The target is a DUF1330 domain-containing protein from a Gemmatimonadota bacterium.

Target sequence, possibly one domain of the full protein: MAVYKMIRIRVHDRDRCATYTRAASAALARHGGELLYQNERDAATRILVVRFPDAASSWAHQGDPEVQQALSTARGSFTRDIVALEGGP

Starting nanobody, numbered sequentially along the chain: EVQLVESGGGLVQAGGSLRLFCAASGFTFRNFTVAWLRQAPGKRREWVALIFGDGETAYADSVKDRFTISRDNAKNTVSLQMNSLKPEDTAIYFCARFRHDTTILWGQGTQVTVSS

A model of the two together, with the target as the first chain:
């Protein structure tokens, strides 16, 4: 059952936030994730929609060591709001 | 009791337009994110569009520039204007309301059929 993650990022430090988003995006392929939408890269509020083949893949991406390290390094450079939608009935 | 009710589906010829509505009952849409998803026969449910509580929107590539999602907090509704419809847009369309701190609420769906 596919999982869609809808991610909103309010950017406080563009360079440090970009480092995080690059690492998170690079990890998508490792976990079967597909980027379906992103707004302009320099927007103060970034919006991304990604699709994973299942919940386990989404969770593995979230727990990816490189993603977690990048998130830790970028602390304070952005805030984010993530909602996951499972494929429904 | 809290629920979502979709409406506005129907049969339309290719190139035509439809407007879907997602109406909230038992709660207000203010500050919730709302998405439209669709499911064609034999296919997985796929994301179509979303609108955040502050009005920012996002669209799947397959519907970009043809569909417009909007919200009307005074009427407690979210709508999906669908223009330039194609047979591949034929599906059951579902709305979902969510926020990171709440349980996802799904509607029952409304059928859209686009004939050539």
């Amino acid at each position: 059952m596919a999982v869609y993650k809808m991610i909103r990022i309010r950017v406080h430090d563009r360079d440090r936030c970009a480092t995080y988003t690059r690492a998170a995006s690079a990890a998508l392929a490792r976990h079967g994730g597909e980027l379906l939408y992103q707004n302009e890269r320099d927007a103060a509020t970034r919006i991304l929609v990604v699709r994973f083949p299942d919940a386990a893949s989404s969770w593995a991406h979230q727990g990816d060591p490189e993603v977690q390290q990048a998130l830790s390094t970028a602390r304070g450079s952005f805030t984010r709001d993530i909602v996951a939608l499972e494929g429904g009935p | 009791e809290v629920q979502l009710v979709e409406s506005g589906g129907g049969l339309v010829q290719a190139g035509g337009s439809l407007r879907l509505f997602c109406a909230a009952s038992g709660f207000t849409f203010r500050n919730f994110t709302v998405a439209w998803l669709r499911q064609a026969p034999g296919k997985r449910r796929e994301w179509v569009a979303l609108i955040f509580g502050d009005g920012e929107t996002a669209y799947a590539d397959s519907v970009k520039d043809r569909f417009t999602i909007s919200r009307d907090n005074a009427k407690n509704t979210v709508s999906l204007q669908m223009n330039s419809l194609k047979p591949e847009d034929t599906a059951i369309y579902f709305c979902a309301r969510f926020r990171h701190d709440t349980t996802i609420l799904w509607g029952q769906g409304t059928q859209v059929t686009v004939s050539s």

All structures and binding outcomes here are computed predictions, and none comes from an experiment.

Problem 1. How does the replacement T102G, in the nanobody's CDR3, compare with the starting design?

Solution. The calculation disfavors it. Neither threonine nor glycine makes a lasting contact with the target from this position, and the nanobody's F98 even gains packing against target A84, so the contacts do not explain the loss. Glycine may make the loop more flexible and costlier to hold in place. The starting design remains the running best.

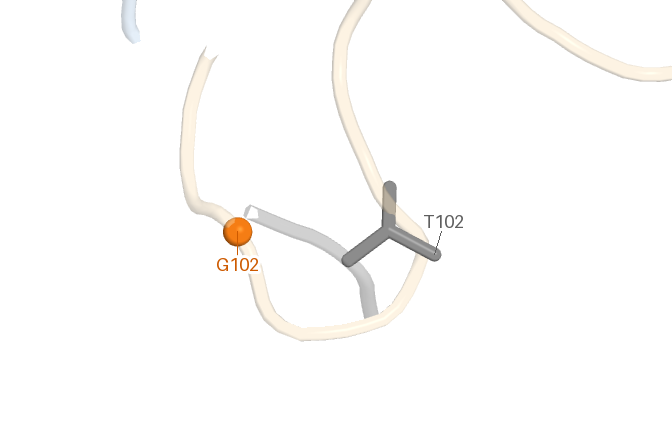
T102G with the old binder laid onto the new pose, the old side chain gray and the new residue orange; target residues, blue in these close-ups, are too distant to be drawn. The close-ups each come from a single predicted structure, whose polar contacts are dashed; only those that persist from model to model count as bonds in the text.

Problem 2. What happens when F52T is made in CDR2?

Solution. This replacement is disfavored. In the starting design, the nanobody's F52 lies against target R8 and I47, where a broad aromatic ring suits both the flat end of an arginine and a branched hydrocarbon. With threonine, the complex cannot be modelled reliably. The short, polar side chain probably cannot cover the same surface, and F52 is kept.

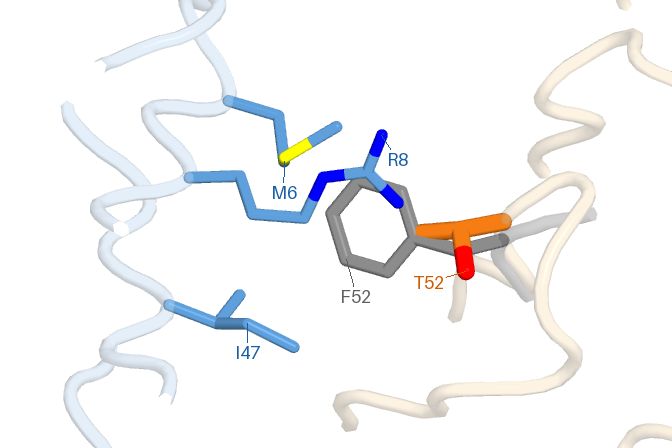
Close-up of F52T with target M6, R8 and I47.

Problem 3. Nearby in CDR2, what is the effect of L50P?

Solution. The calculation strongly disfavors it. The nanobody's L50 makes a hydrophobic contact with target M6, whereas the proline variant has no dependable placement on the target. Proline has less reach, restricts the backbone and lacks an amide hydrogen, so it may disturb the local fold as well as the fit against the methionine. Leucine stays.

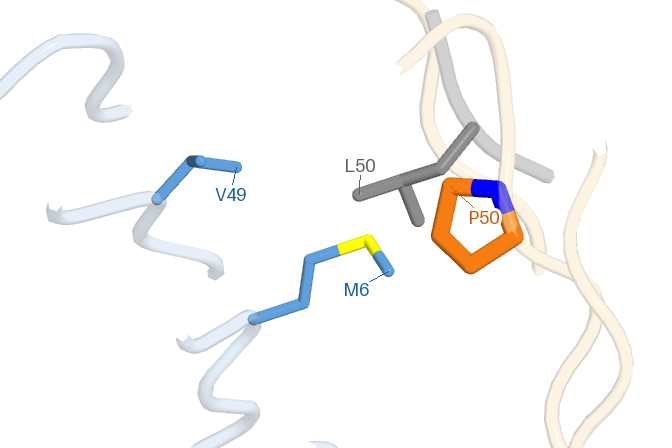
Close-up of L50P with target M6 and V49.

Problem 4. How does the pair E56I/H100W, in CDR2 and CDR3 respectively, fare?

Solution. The pair is favored by the calculation. The nanobody's residue 56 rests on target I47 before and after, but isoleucine offers that nonpolar neighbor a hydrocarbon in place of a charged group. The nanobody's H100 only grazes target D81, I82 and V83, while the larger W100 settles against D81 and V83.

The nanobody's framework also makes new contacts, F94 with target P89 and W106 with target G87 and P89. Either replacement could account for the gain, since neither is tested alone. Both enter the running best.

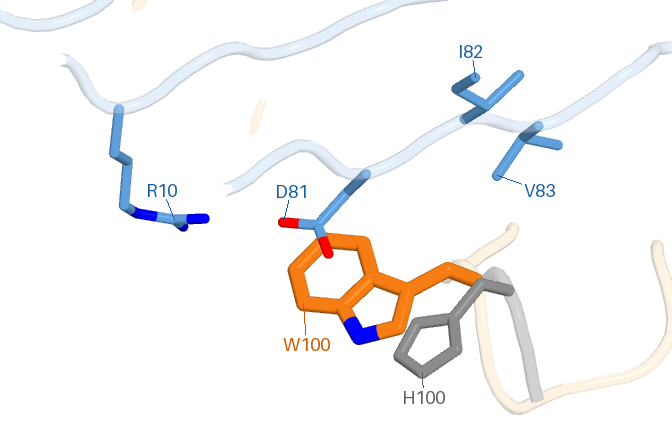
Close-up of H100W with target R10, D81, I82 and V83.

Problem 5. On that new background, what does F98N in CDR3 do?

Solution. It is favored and joins the running best. The nanobody's F98 packs against target M6, V83 and L85. Asparagine retains only the V83 contact among these, but forms a hydrogen bond to the backbone of target A84. Elsewhere, the nanobody's T33 gains packing on target V83 and its R45 on target G88, while its W100 loses touch with target D81.

A target strand can offer backbone polar groups even where its side chains are hydrophobic. The likely lesson is that a small amide able to pair with that backbone is worth more here than a large ring.

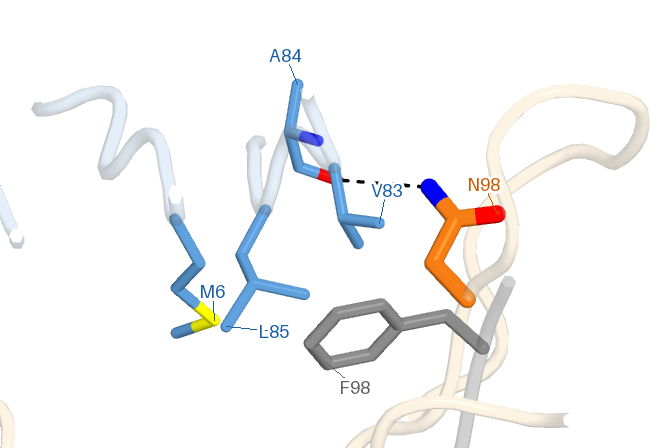
Close-up of F98N with target M6, V83, A84 and L85.

Problem 6. With E56I/H100W/F98N in place, how does A58L in CDR2 compare?

Solution. It is heavily disfavored by the calculation. The nanobody's A58 sets its methyl group against target Y37, and with leucine the prediction no longer settles on a trustworthy complex. Leucine suits an aromatic neighbor chemically, so a shortage of room is the more plausible cause. The running best keeps alanine.

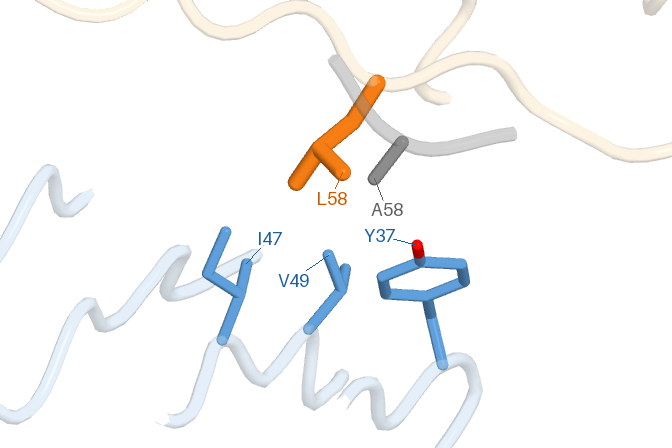
Close-up of A58L with target Y37, I47 and V49.

Problem 7. What about A58M at the same position?

Solution. Methionine is strongly disfavored too. The alanine's contact with target Y37 again gives way to an uncertain binding arrangement. Methionine is unbranched and more adaptable than leucine, which suggests that flexibility cannot make up for extra bulk here. The replacement is dropped.

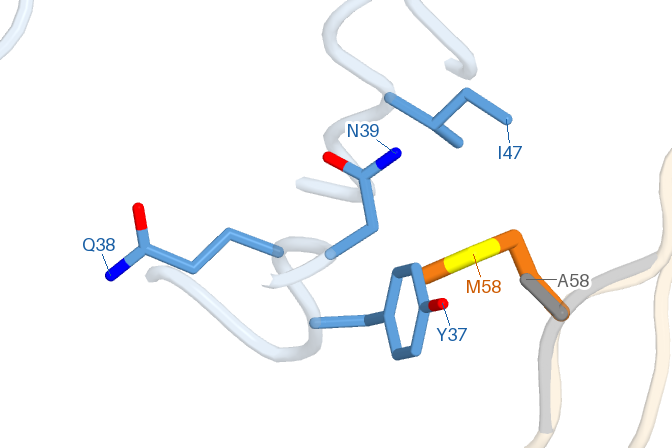
A58M laid onto the earlier design's pose, with target Y37, Q38, N39 and I47.

Problem 8. How does an aromatic side chain fare there, in A58Y?

Solution. The calculation disfavors it by a wide margin. A tyrosine could in principle stack with target Y37, but no reliable pose emerges to support such a pairing. As with leucine and methionine, the simplest inference is that the surfaces meet too closely for a large side chain. A58 is retained.

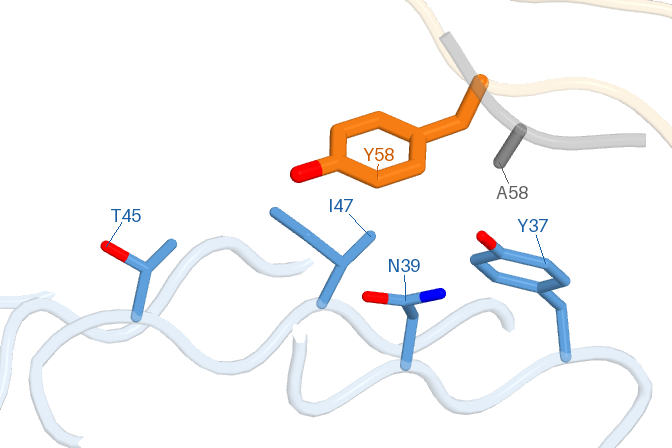
Close-up of A58Y with target Y37, N39, T45 and I47.

Problem 9. What follows from lengthening an acidic side chain in CDR2 with D54E?

Solution. The calculation is essentially indifferent. Aspartate and glutamate each form a salt bridge with target R8, so the charge pairing appears to tolerate the extra methylene. A salt bridge also appears between the nanobody's R44 and target E34, without any clear overall benefit. The running best keeps D54.

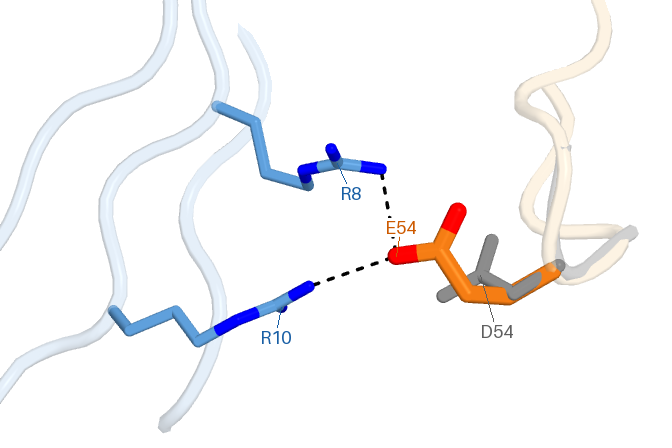
Close-up of D54E with target R8 and R10.

Problem 10. What is the outcome of A35Y, at the end of CDR1?

Solution. This round's replacement is strongly disfavored. The nanobody's A35 has only glancing contact with target M6 and L85. Tyrosine packs against both, and the nanobody's L37 also picks up target L85. However, the nanobody's T33 loses target V83, its L37 loses target Y4, and its W47 loses target L36.

The ring seems to act as a wedge, making contacts of its own while shifting its neighbors off theirs. A lightly touching residue does not necessarily mark a cavity worth filling. Alanine stays.

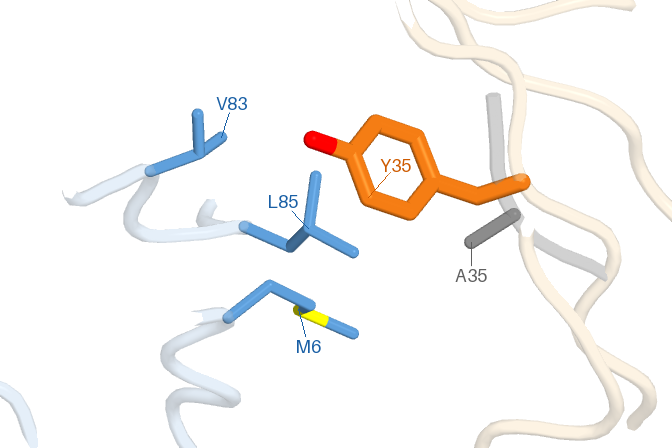
Close-up of A35Y with target M6, V83 and L85.

Problem 11. How does D54R/I104R, which adds an arginine to both CDR2 and CDR3, perform?

Solution. The calculation disfavors the pair by a large margin. The nanobody's D54 pairs with target R8, whereas R54 gives up that salt bridge and brings a positive charge near target R10. The nanobody's I104 lies against target L85, but R104 finds no stable partner. Its A96 gains packing on target L85, and its R45 loses packing on target G88.

Charge repulsion and the loss of a hydrophobic contact are both plausible costs, though this round cannot separate them. Neither replacement is carried forward.

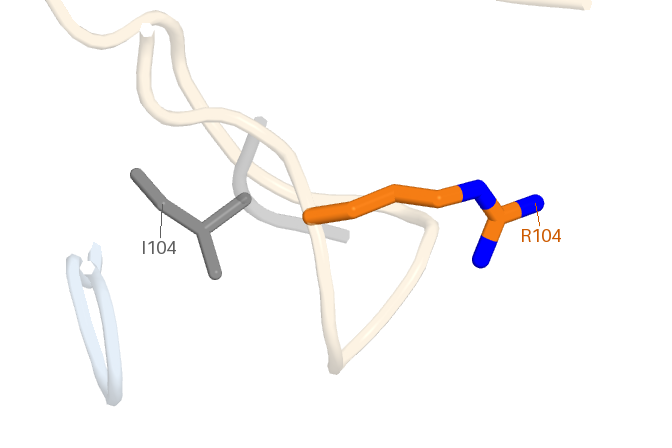
I104R with the old binder laid onto the new pose and no target residue near enough to be drawn.

Problem 12. What does L50Y/R99I, spanning CDR2 and CDR3, do to the running best?

Solution. This combination is heavily disfavored. Beforehand, the nanobody's L50 packs on target M6 and its R99 merely brushes target V83. Afterward, the pose is too uncertain for contacts to be assigned to either position. Tyrosine may be too bulky for the space beside M6, which together with the proline result would suggest a need for a leucine-like shape. R99I could also be responsible, however, and both are discarded.

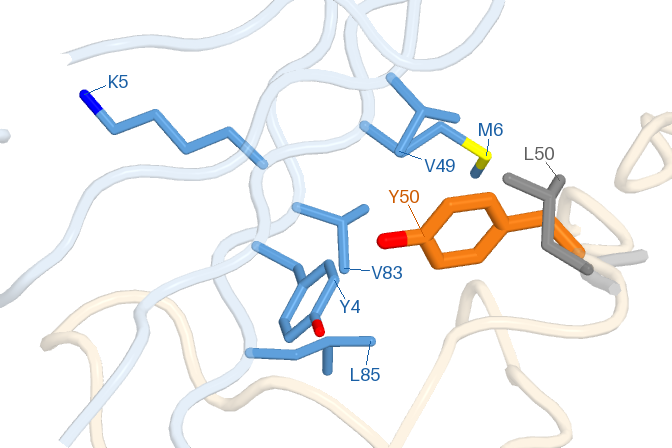
Close-up of L50Y with target Y4, K5, M6, V49, V83 and L85.

Problem 13. How does Y59M in CDR2 compare?

Solution. It is neither favored nor disfavored to any clear degree. Both tyrosine and methionine make only marginal contact with target Y37, so this side chain probably contributes little to predicted binding. Adjacent positions in the nanobody, here 58 and 59, can thus differ greatly in tolerance. The running best is unchanged.

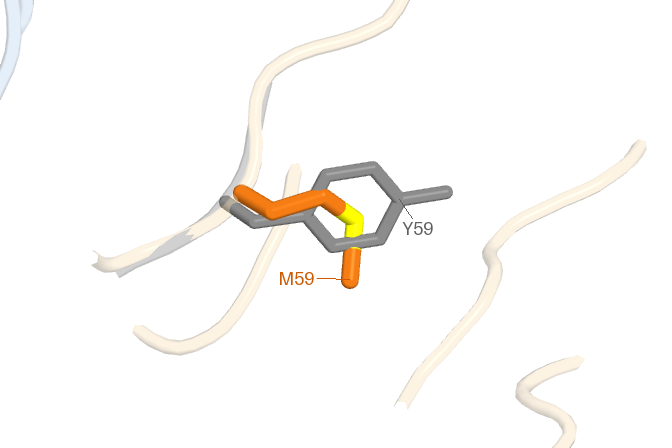
Close-up of Y59M, with no target residue near enough to be drawn.

Problem 14. What is the effect of shortening a CDR3 side chain with I104V?

Solution. The calculation favors it. The nanobody's I104 packs on target L85, and valine keeps that contact while adding target E86. The nanobody's A96 and W106 also come to rest on target L85, and its R44 forms a salt bridge with target E34.

Valine remains hydrophobic and branched, and being one carbon smaller may let the surrounding residues close in on L85. The new A96 contact and the salt bridge each appear in earlier rounds without an improvement, so neither is sufficient alone. I104V joins the running best.

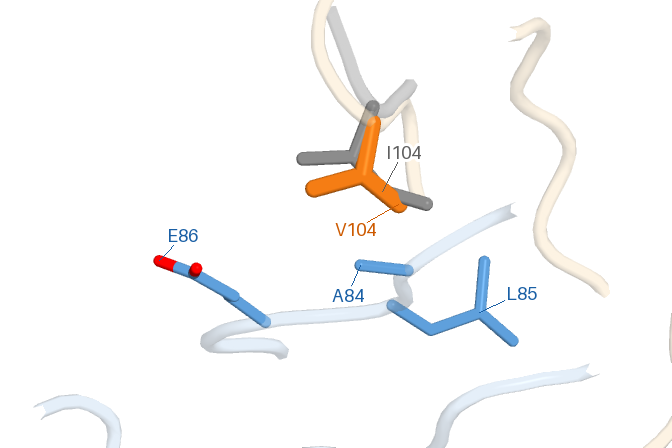
Close-up of I104V with target A84, L85 and E86.

Problem 15. With V104 included, how does T33N in CDR1 fare?

Solution. It is disfavored by the calculation. The nanobody's T33 packs against target M6 and V83, while asparagine keeps only M6. Threonine's branch and methyl group probably suit this nonpolar patch better than an amide does. Unlike N98, this asparagine gains no hydrogen bond to the target in compensation. Threonine is kept.

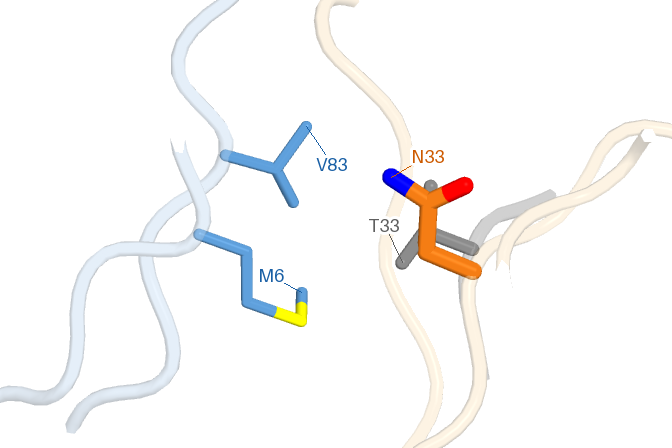
Close-up of T33N with target M6 and V83.

Problem 16. What happens with an acidic side chain in CDR2, introduced by A58D?

Solution. The calculation strongly disfavors it. Alanine packs against target Y37, whereas the aspartate variant yields no credible pose. Aspartate is smaller than the other replacements tried here but still larger than alanine, so crowding would fit all of them. Burying a charge may add a further cost. A58 remains.

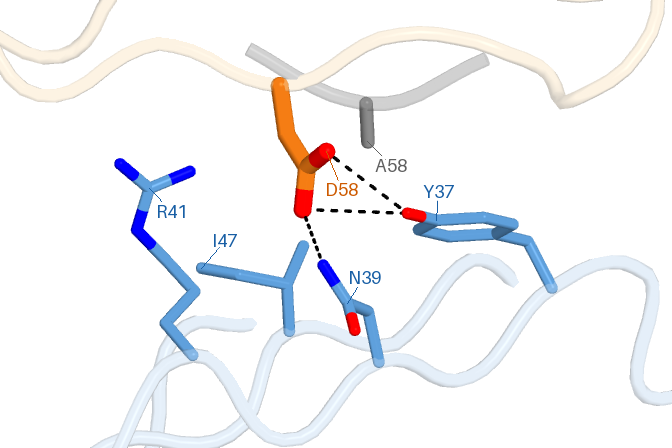
Close-up of A58D with target Y37, N39, R41 and I47.

The best design overall comes from round 14 and carries E56I/F98N/H100W/I104V. The calculation strongly favors it over the starting nanobody and models its interface with confidence.

Final sequence: EVQLVESGGGLVQAGGSLRLFCAASGFTFRNFTVAWLRQAPGKRREWVALIFGDGITAYADSVKDRFTISRDNAKNTVSLQMNSLKPEDTAIYFCARNRWDTTVLWGQGTQVTVSS

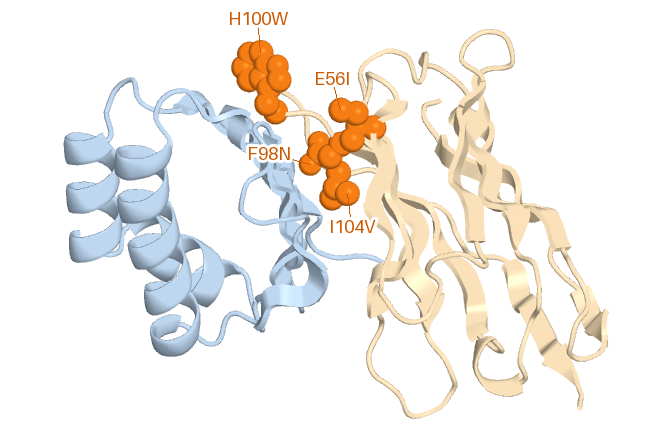
The whole final complex, with the target pale blue, the binder pale orange and the side chains that differ from the start shown as orange spheres.

The predictions favor a binder that covers the target's strands with closely fitted, mostly nonpolar side chains. In CDR2, that means leucine at 50 against target M6, an aromatic ring at 52 against target R8 and I47, and an acid at 54, either aspartate or glutamate, for target R8. Small residues are preferred at nanobody positions 33, 35 and 58: threonine against target M6 and V83, alanine near target M6 and L85, and alanine against target Y37.

In CDR3, the predictions favor asparagine at 98 to hydrogen bond with the backbone of target A84, and valine at 104 beside A96 to cover target L85. I56 and W100 are favored only as a pair, and neither is among the final model's main contacts.

The framework, untested by replacement, also carries much of the modelled interface. Its L37 and W47 pack on target Y4, with W47 extending over target L36, Y37 and V49. The nanobody's R44 pairs with target E34, despite lying near the like charge of target R51, and its R45 makes a backbone hydrogen bond to target Y4. Its R45, F94 and W106 together hold the target's tail from E86 to P89.

The calculation argues against enlarging nanobody position 58, putting a bulky ring at 35, or using proline at 50, threonine at 52, asparagine at 33 or glycine at 102. Arginines at 54 and 104, and tyrosine at 50 with isoleucine at 99, are best avoided too, although that evidence comes only from paired replacements.